# Reading a nanobody interface on a probable GTP pyrophosphokinase

The surface this nanobody covers is mostly helical, a stretch of hydrophobic side chains and small residues with charges around its rim. It belongs to a probable GTP pyrophosphokinase from Rhodobacterales.

Target sequence: MGQIGKAFELALAAHAGQSDRAGAPYIGHVARVAASIPDGPDAETAQVVALLHDVVEDTDVTLETIEREFGPGIAATVDALTHREDEPPEDYHARIKADPLAITVKCADLEDNSDPARLAVLPDVTRKRLEQKYAATRAALEE

Starting nanobody: DVQLVESGGGLVQPGGSLRLSCAASESSIIDYIMAWYRQGPGEQRELVAVIVTDGRKIYADSVKGRFTISRDNAKNMVYLLMSNLRPEDTAVYYCNRFSDTPWGQGTQVTVSS

In silico complex, binder last:
Amino acid sequence: MGQIGKAFELALAAHAGQSDRAGAPYIGHVARVAASIPDGPDAETAQVVALLHDVVEDTDVTLETIEREFGPGIAATVDALTHREDEPPEDYHARIKADPLAITVKCADLEDNSDPARLAVLPDVTRKRLEQKYAATRAALEE
Amino acid sequence: DVQLVESGGGLVQPGGSLRLSCAASESSIIDYIMAWYRQGPGEQRELVAVIVTDGRKIYADSVKGRFTISRDNAKNMVYLLMSNLRPEDTAVYYCNRFSDTPWGQGTQVTVSS
């Protein structure tokens, strides 16, 4: 099984039973982020990272497992995308900006999270908070 | 309750082409990601391709450049165009609306050397 197939199956199992804020299966978000990665020499690696980008943050999957199954490079980029408890936003964004592959994946992640159709089904308070958060994150990554 | 029926398999020579179809009924596929999987003799089921709601696609390394997944939401159909087929592509091919859908009977593809 190739790396993309292996990453997809790991993400599918890890996110089983999880839903996004609109109630859809969480694997849909993960797959859309991976599918939006631009063509290029690093696209396959970026797609693997995209499939795995929330498994450490949102499931019992560990960075040790990612490193064992996918190698230290992919594990380091997944780590860069994993927000740590009590980490200030500026420190988190700095870790992402230090890794070009993490930037690529985070931009794709922001695009999916910012989809007006997905945001429109949320309560107004939540939608406005997320819109502001995503705009601030996008601005920080563009600096 | 979506029902998925795979078709289009058959016997083909190496280098040949086949087009698989997945007909969905009882429920629309328009809001769902769709996938093709395959299972060779004595092998575990493996992912072949995924197509998301807006038509963007993910391919397993082994088929990239040779296979094309597509969808026709108006007809409630998913397709897999397979080109430059090789003996290792021999498998039962399944489509799925993801994780929570029971596997269908699939469609057999045999590439004879």
């Amino acid at each position: 099984m190739g790396q993309i197939g292996k990453a997809f199956e790991l993400a599918l199992a890890a996110h089983a039973g999880q839903s996004d804020r609109a109630g859809a299966p969480y694997i849909g978000h993960v797959a859309r982020v991976a599918a939006s990665i631009p063509d290029g020499p690093d696209a396959e690696t970026a797609q693997v990272v995209a499939l795995l980008h929330d498994v450490v943050e949102d499931t019992d999957v560990t960075l040790e497992t990612i490193e064992r199954e996918f190698g230290p490079g992919i594990a380091a980029t997944v780590d860069a995308l994993t927000h740590r408890e009590d980490e200030p936003p500026e420190d988190y964004h700095a870790r992402i900006k230090a890794d070009p592959l993490a930037i690529t994946v985070k931009c794709a992640d922001l695009e999916d999270n910012s989809d007006p159709a997905r945001l429109a089904v949320l309560p107004d308070v939540t939608r406005k908070r997320l819109e502001q958060k995503y705009a601030a994150t996008r601005a920080a990554l563009e600096e | 309750d979506v029902q998925l029926v795979e078709s289009g398999g058959g016997l083909v020579q190496p280098g040949g082409s086949l087009r698989l179809s997945c007909a969905a009924s009882e429920s629309s596929i328009i809001d769902y990601i769709m996938a093709w999987y395959r299972q060779g003799p004595g092998e575990q089921r493996e992912l072949v391709a995924v197509i998301v709601t807006d038509g963007r696609k993910i391919y397993a390394d082994s088929v990239k450049g040779r296979f094309t997944i597509s969808r026709d939401n108006a007809k409630n159909m998913v397709y897999l165009l397979m080109s430059n087929l090789r003996p290792e592509d021999t498998a039962v091919y399944y489509c799925n609306r993801f994780s929570d859908t029971p596997w269908g009977q699939g469609t057999q593809v045999t590439v004879s050397s």

Numbering runs sequentially along each chain, not by an antibody scheme. All structures and binding effects here are computed, and none is measured.

At the start, the binder's L47, V50 and F98 gather around target F8, and its Y37 hydrogen-bonds to target E9. In CDR2, V52, R56 and I58 cover the target segment from A31 to S36. Each step is compared with the parent sequence, the best design up to that point.

## Step 1: T53→A + R56→S + I58→V

What happens when three CDR2 side chains shrink together?

Prediction: Computed binding goes down. In the parent, T53 grazes target R32, R56 lies against A35 and hydrogen-bonds to S36, and I58 covers A31, A34 and A35. The variant has no reliable pose. Lost surface coverage is a plausible cause, but no single edit can be blamed.

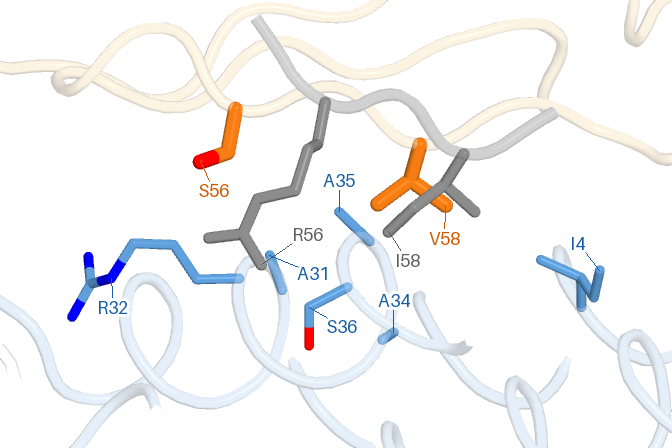
I58→V and R56→S near target A31, A34, A35 and S36, with old side chains gray, new ones orange and target residues blue. These views use one predicted model apiece and draw its polar contacts as dashes; the text goes by what most predictions agree on, which may be fewer bonds.

## Step 2: R56→Q

How does glutamine compare with arginine at this CDR2 position?

Prediction: Predicted affinity falls. Glutamine can still form hydrogen bonds, but it is shorter and uncharged. It may not reproduce arginine's fit against target A35 and S36, though the variant's placement is too uncertain to tell.

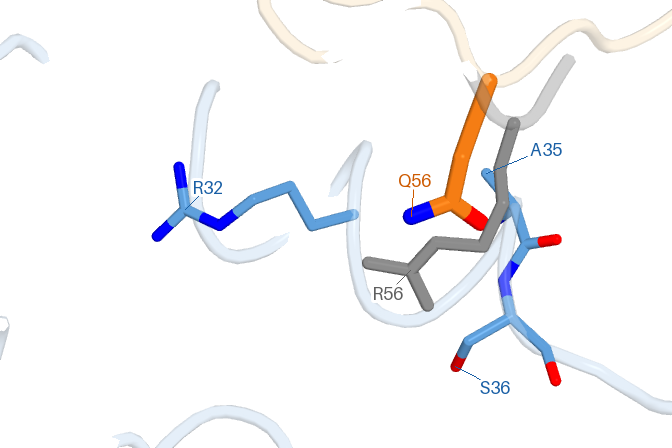
R56→Q beside target R32, A35 and S36.

## Step 3: R56→F

What does an aromatic ring do in the same place?

Prediction: The variant is expected to be a much weaker binder. Phenylalanine cannot make arginine's side-chain hydrogen bond to target S36, and a rigid ring may sit awkwardly against A35. With no dependable pose, both explanations remain inferences.

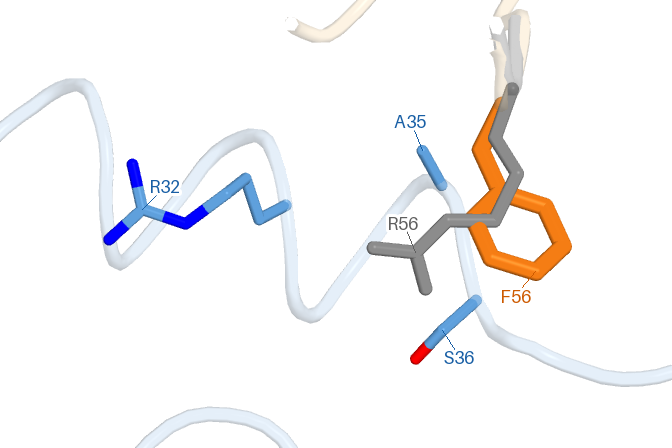
R56→F laid onto the parent's pose, near target R32, A35 and S36.

## Step 4: V50→H + I58→L + S99→E

What follows from two CDR2 edits and a new acid in CDR3?

Prediction: Predicted affinity decreases sharply. V50 rests on target F8 and I58 on the target's alanines, while S99 has no lasting contact. Histidine brings bulk and polarity to a hydrophobic spot, and leucine branches differently from isoleucine. The complex is unresolved, and the effects cannot be separated.

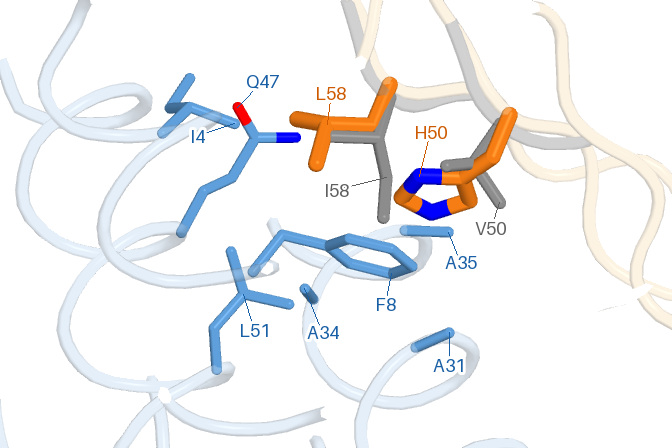
I58→L and V50→H laid onto the parent's pose, near target F8, A31, A34 and A35.

## Step 5: I58→G

What is the effect of removing this CDR2 side chain?

Prediction: Computed binding drops steeply. Target A31, A34 and A35 offer only methyl groups, so a binder side chain has to reach toward them. Isoleucine does. Glycine probably leaves a gap and loosens the backbone, and no convincing pose emerges.

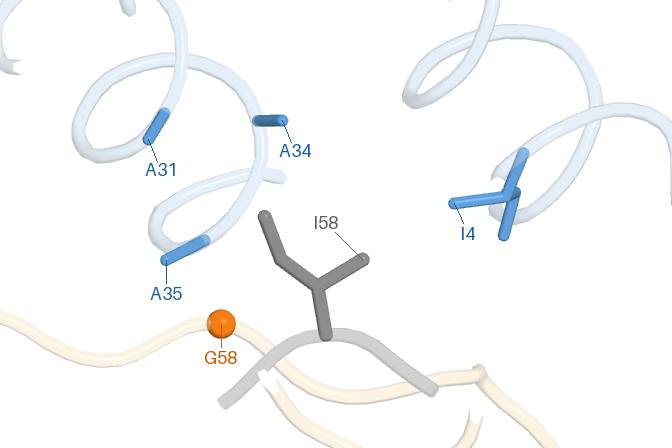
I58→G opposite target A31, A34 and A35.

## Step 6: V52→Q

How does a longer, polar residue fare at position 52 of CDR2?

Prediction: This edit is predicted to destabilize the complex severely. Valine nestles against target A31, R32 and A35. The variant cannot be placed with confidence, but glutamine's amide may be too large and too polar for that space.

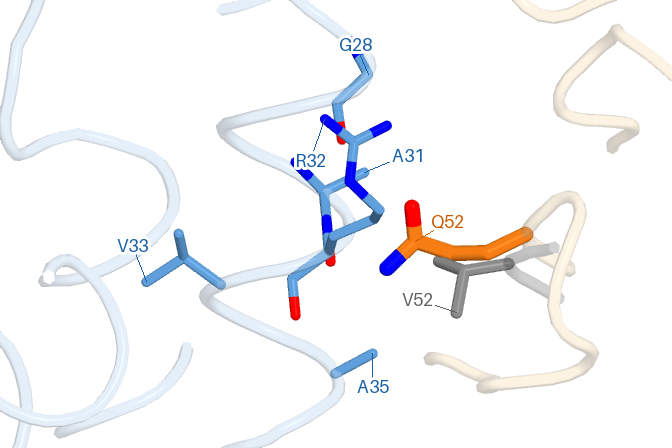
V52→Q among target G28, A31, R32 and A35.

## Step 7: D54→E

What difference does one methylene group make in CDR2?

Prediction: Predicted affinity rises sharply. Aspartate has no steady contact, whereas glutamate just reaches target R32. Bringing a negative charge toward arginine may help, although so light a touch does not fully explain so large a gain. E54 enters the parent sequence.

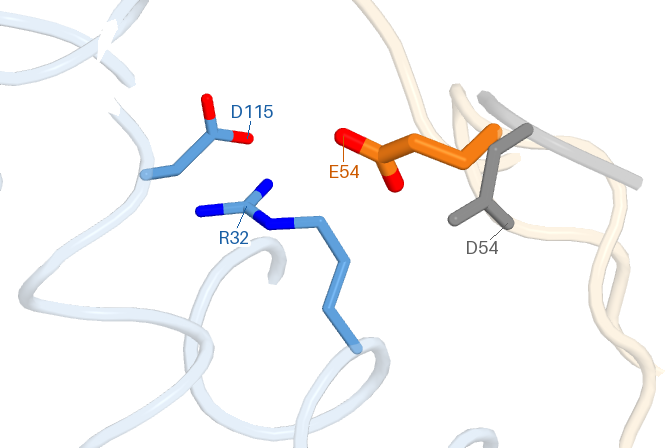
D54→E with target R32 and D115.

## Step 8: V52→E + E54→L + F98→Y

What if an acid moves within CDR2 while a CDR3 ring gains a hydroxyl?

Prediction: Computed binding goes down by a wide margin. The edits put charge where V52 meets target A31 and A35, remove the acid near R32, and add polarity where F98 meets F8 and L12. Any of these could contribute, and there is no trustworthy pose to distinguish them.

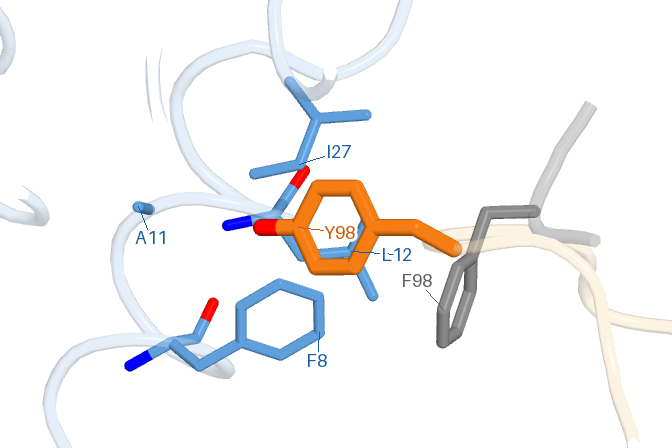
F98→Y laid onto the parent's pose, near target F8, L12 and I27.

## Step 9: I33→L + E54→L + R56→D

How does a CDR1 isomer swap combine with two CDR2 charge changes?

Prediction: A much weaker binder is expected. In the parent, I33 touches target F8, I27 and A31. The other edits remove the glutamate near R32 and reverse the charge beside A35 and S36. The binding mode becomes uncertain, and this step cannot apportion the loss.

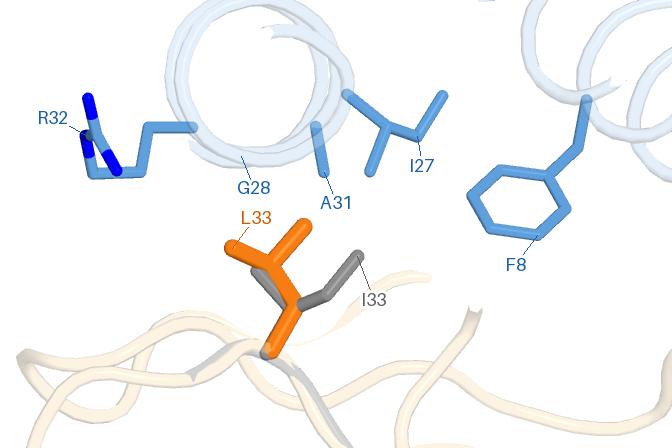
I33→L laid onto the parent's pose, near target F8, I27 and A31.

## Step 10: F98→V

What happens when a CDR3 aromatic becomes small and branched?

Prediction: Predicted affinity increases. Valine keeps phenylalanine's contacts with target F8 and L12 and also meets I27. A compact hydrophobic group may let the two surfaces settle together more closely. V98 is carried forward.

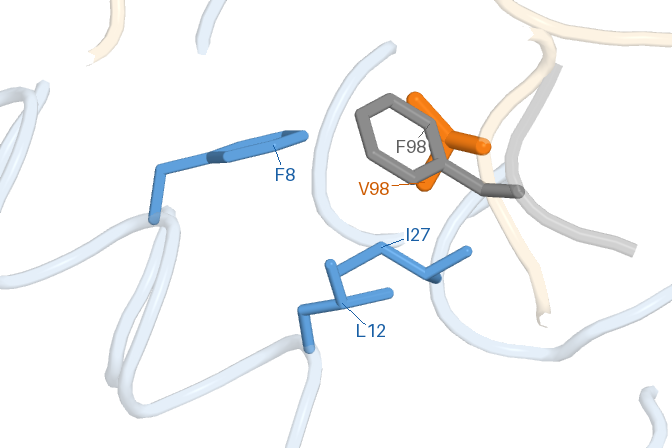
F98→V against target F8, L12 and I27.

## Step 11: I33→L

What does the CDR1 swap do by itself?

Prediction: Computed binding is essentially unchanged. Leucine loses touch with target F8 but stays against I27, G28 and A31, so either isomer seems adequate. This suggests that the CDR2 edits drove the loss in step 9, although the parent has since changed. I33 stays.

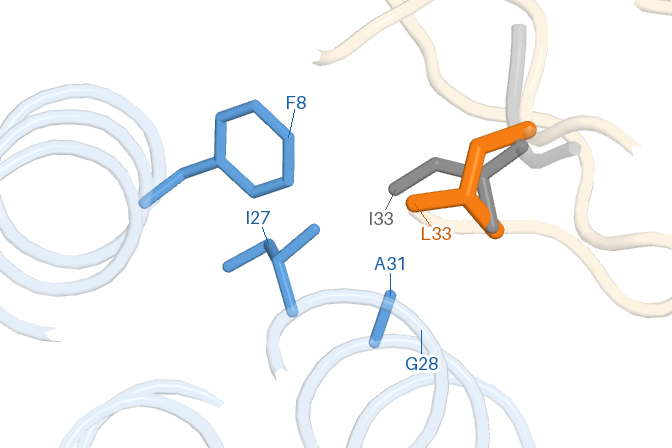
I33→L beside target F8, I27, G28 and A31.

## Step 12: T53→D + R56→G + K57→T

What comes of making CDR2 more negative?

Prediction: Together, these edits are predicted to stabilize the complex. D53 forms a salt bridge with target R32, which threonine only brushed, and the binder's E54 gains one with target R118. G56 keeps just a light touch on A35, giving up arginine's packing there and on S36. T57 skims A35, as lysine did, and also Q47.

Better charge pairing is a likely explanation, but no edit is isolated. R56 is evidently dispensable in this setting, despite the earlier losses on replacing it. All three edits join the parent sequence.

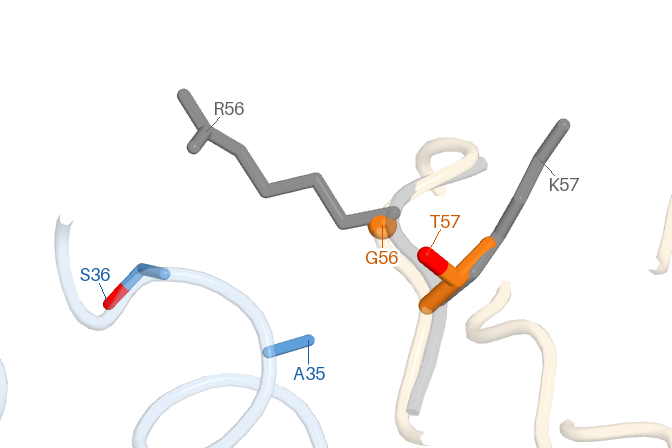
R56→G and K57→T near target A35 and S36.

## Step 13: Y59→E

How does a further acid in CDR2 fare?

Prediction: Predicted affinity decreases. Tyrosine and glutamate both make only glancing contact with target I4, so the contacts do not explain the loss. The new charge has no evident partner, and the parent keeps Y59.

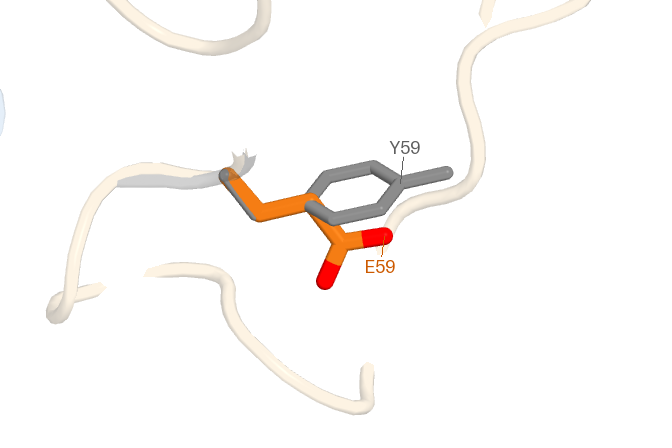
Y59→E, with no target residue close enough to be drawn.

## Step 14: I33→D

And what about an acid in CDR1?

Prediction: Computed binding falls a long way. Isoleucine lies against target I27 and G28, whereas aspartate only grazes G28 and R32. Elsewhere, the binder's Y37 loses its hydrogen bond and packing with E9, and L47 leaves G5. Since leucine is tolerated, hydrophobic bulk at position 33 probably helps seat the wider interface.

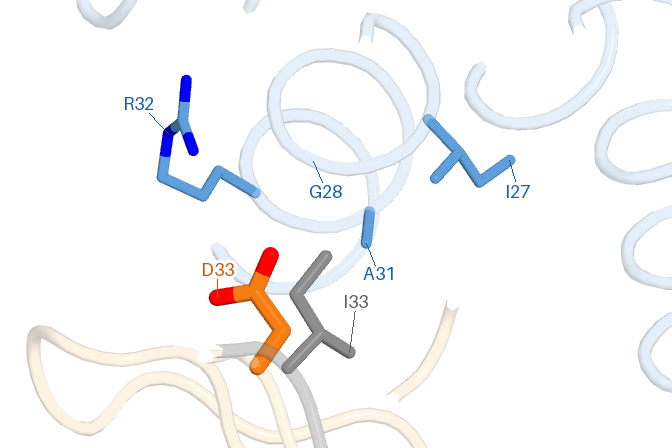
I33→D near target I27, G28 and R32.

## Step 15: V50→W

What does the largest side chain do at the start of CDR2?

Prediction: Predicted affinity falls steeply. Tryptophan keeps valine's contact with target F8 and extends to I4, A31 and L51. However, the binder's V52 loses A35, I58 loses A31, and the bridge from D53 to R32 breaks. The ring seems to act as a wedge, making its own contacts at its neighbors' expense.

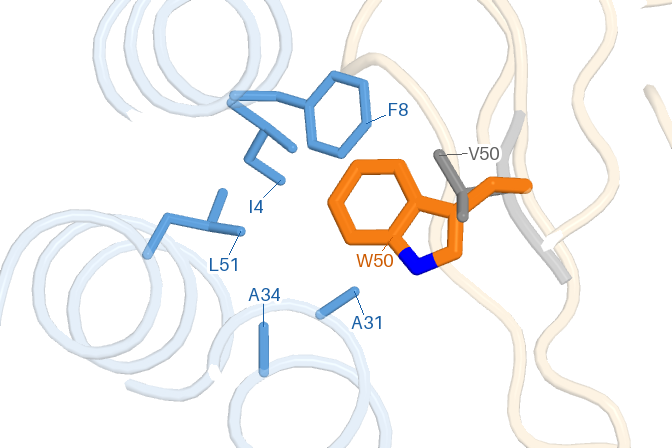
V50→W among target I4, F8, A31 and L51.

## Step 16: V52→N + G56→D + I58→V

What results from an amide, an acid and a shorter branch in CDR2?

Prediction: The combination is predicted to destabilize the complex greatly. V52 and I58 share the target's alanine patch, and G56 sits at its edge by A35. Added polarity and reduced reach could both spoil that fit, in line with steps 5 and 6. No pose is secure enough to test this.

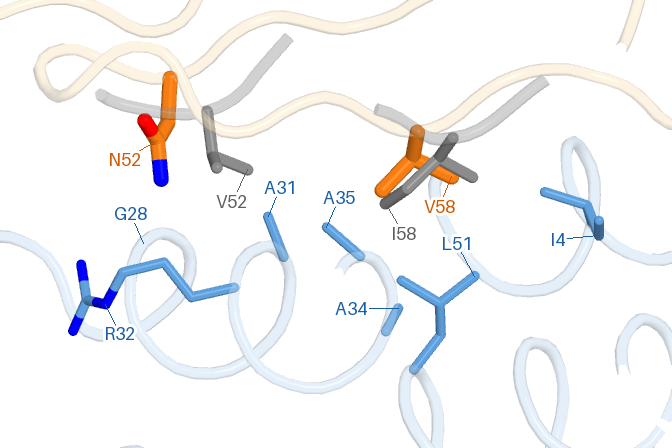
I58→V and V52→N near target A31, R32, A34 and A35.

## Step 17: D100→G

What happens when a CDR3 aspartate becomes glycine?

Prediction: Computed binding goes down markedly. Neither residue touches the target consistently, so the contacts offer no explanation. Glycine might make CDR3 more flexible and unsettle nearby V98, but that is conjecture. D100 is retained.

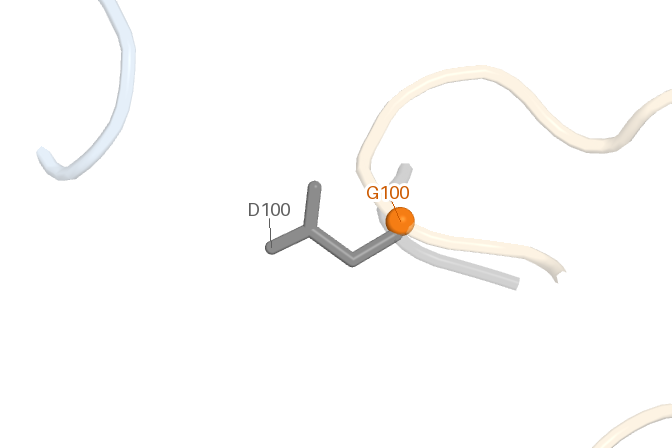
D100→G, with no target residue within drawing range.

## The resulting design

The best design overall comes from step 12 and carries T53→D + D54→E + R56→G + K57→T + F98→V. It is expected to be a much stronger binder than the starting nanobody, and its interface is modelled with confidence.

Final nanobody: DVQLVESGGGLVQPGGSLRLSCAASESSIIDYIMAWYRQGPGEQRELVAVIVDEGGTIYADSVKGRFTISRDNAKNMVYLLMSNLRPEDTAVYYCNRVSDTPWGQGTQVTVSS

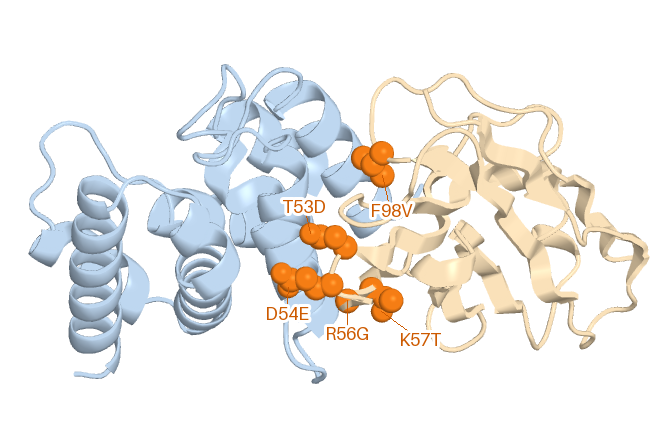
The whole final complex, with the target pale blue, the binder pale orange and side chains that differ from the start as orange spheres.

## What this target wants from a binder

The predictions favor a hydrophobic center of modestly sized side chains. Binder L47, V50 and V98 surround target F8, with V98 also on L12. V52 and I58 cover the alanine patch, and isoleucine or leucine at 33 meets I27 and G28. Y37 supplies a hydrogen bond to target E9.

At the rim, they favor acids that reach the target's arginines: D53 for R32 and E54 for R118. Glycine at 56 and threonine at 57 are supported only together with D53. Like charges remain close, binder E54 to target D115 and binder D61 to target E44, and whether relieving them helps is untested.

The predictions argue against great bulk at 50, polar residues at 52, an acid at 33 or 59, and glycine at 58 or 100. They favor charge where it has a partner, and side chains that fill their own space without displacing their neighbors.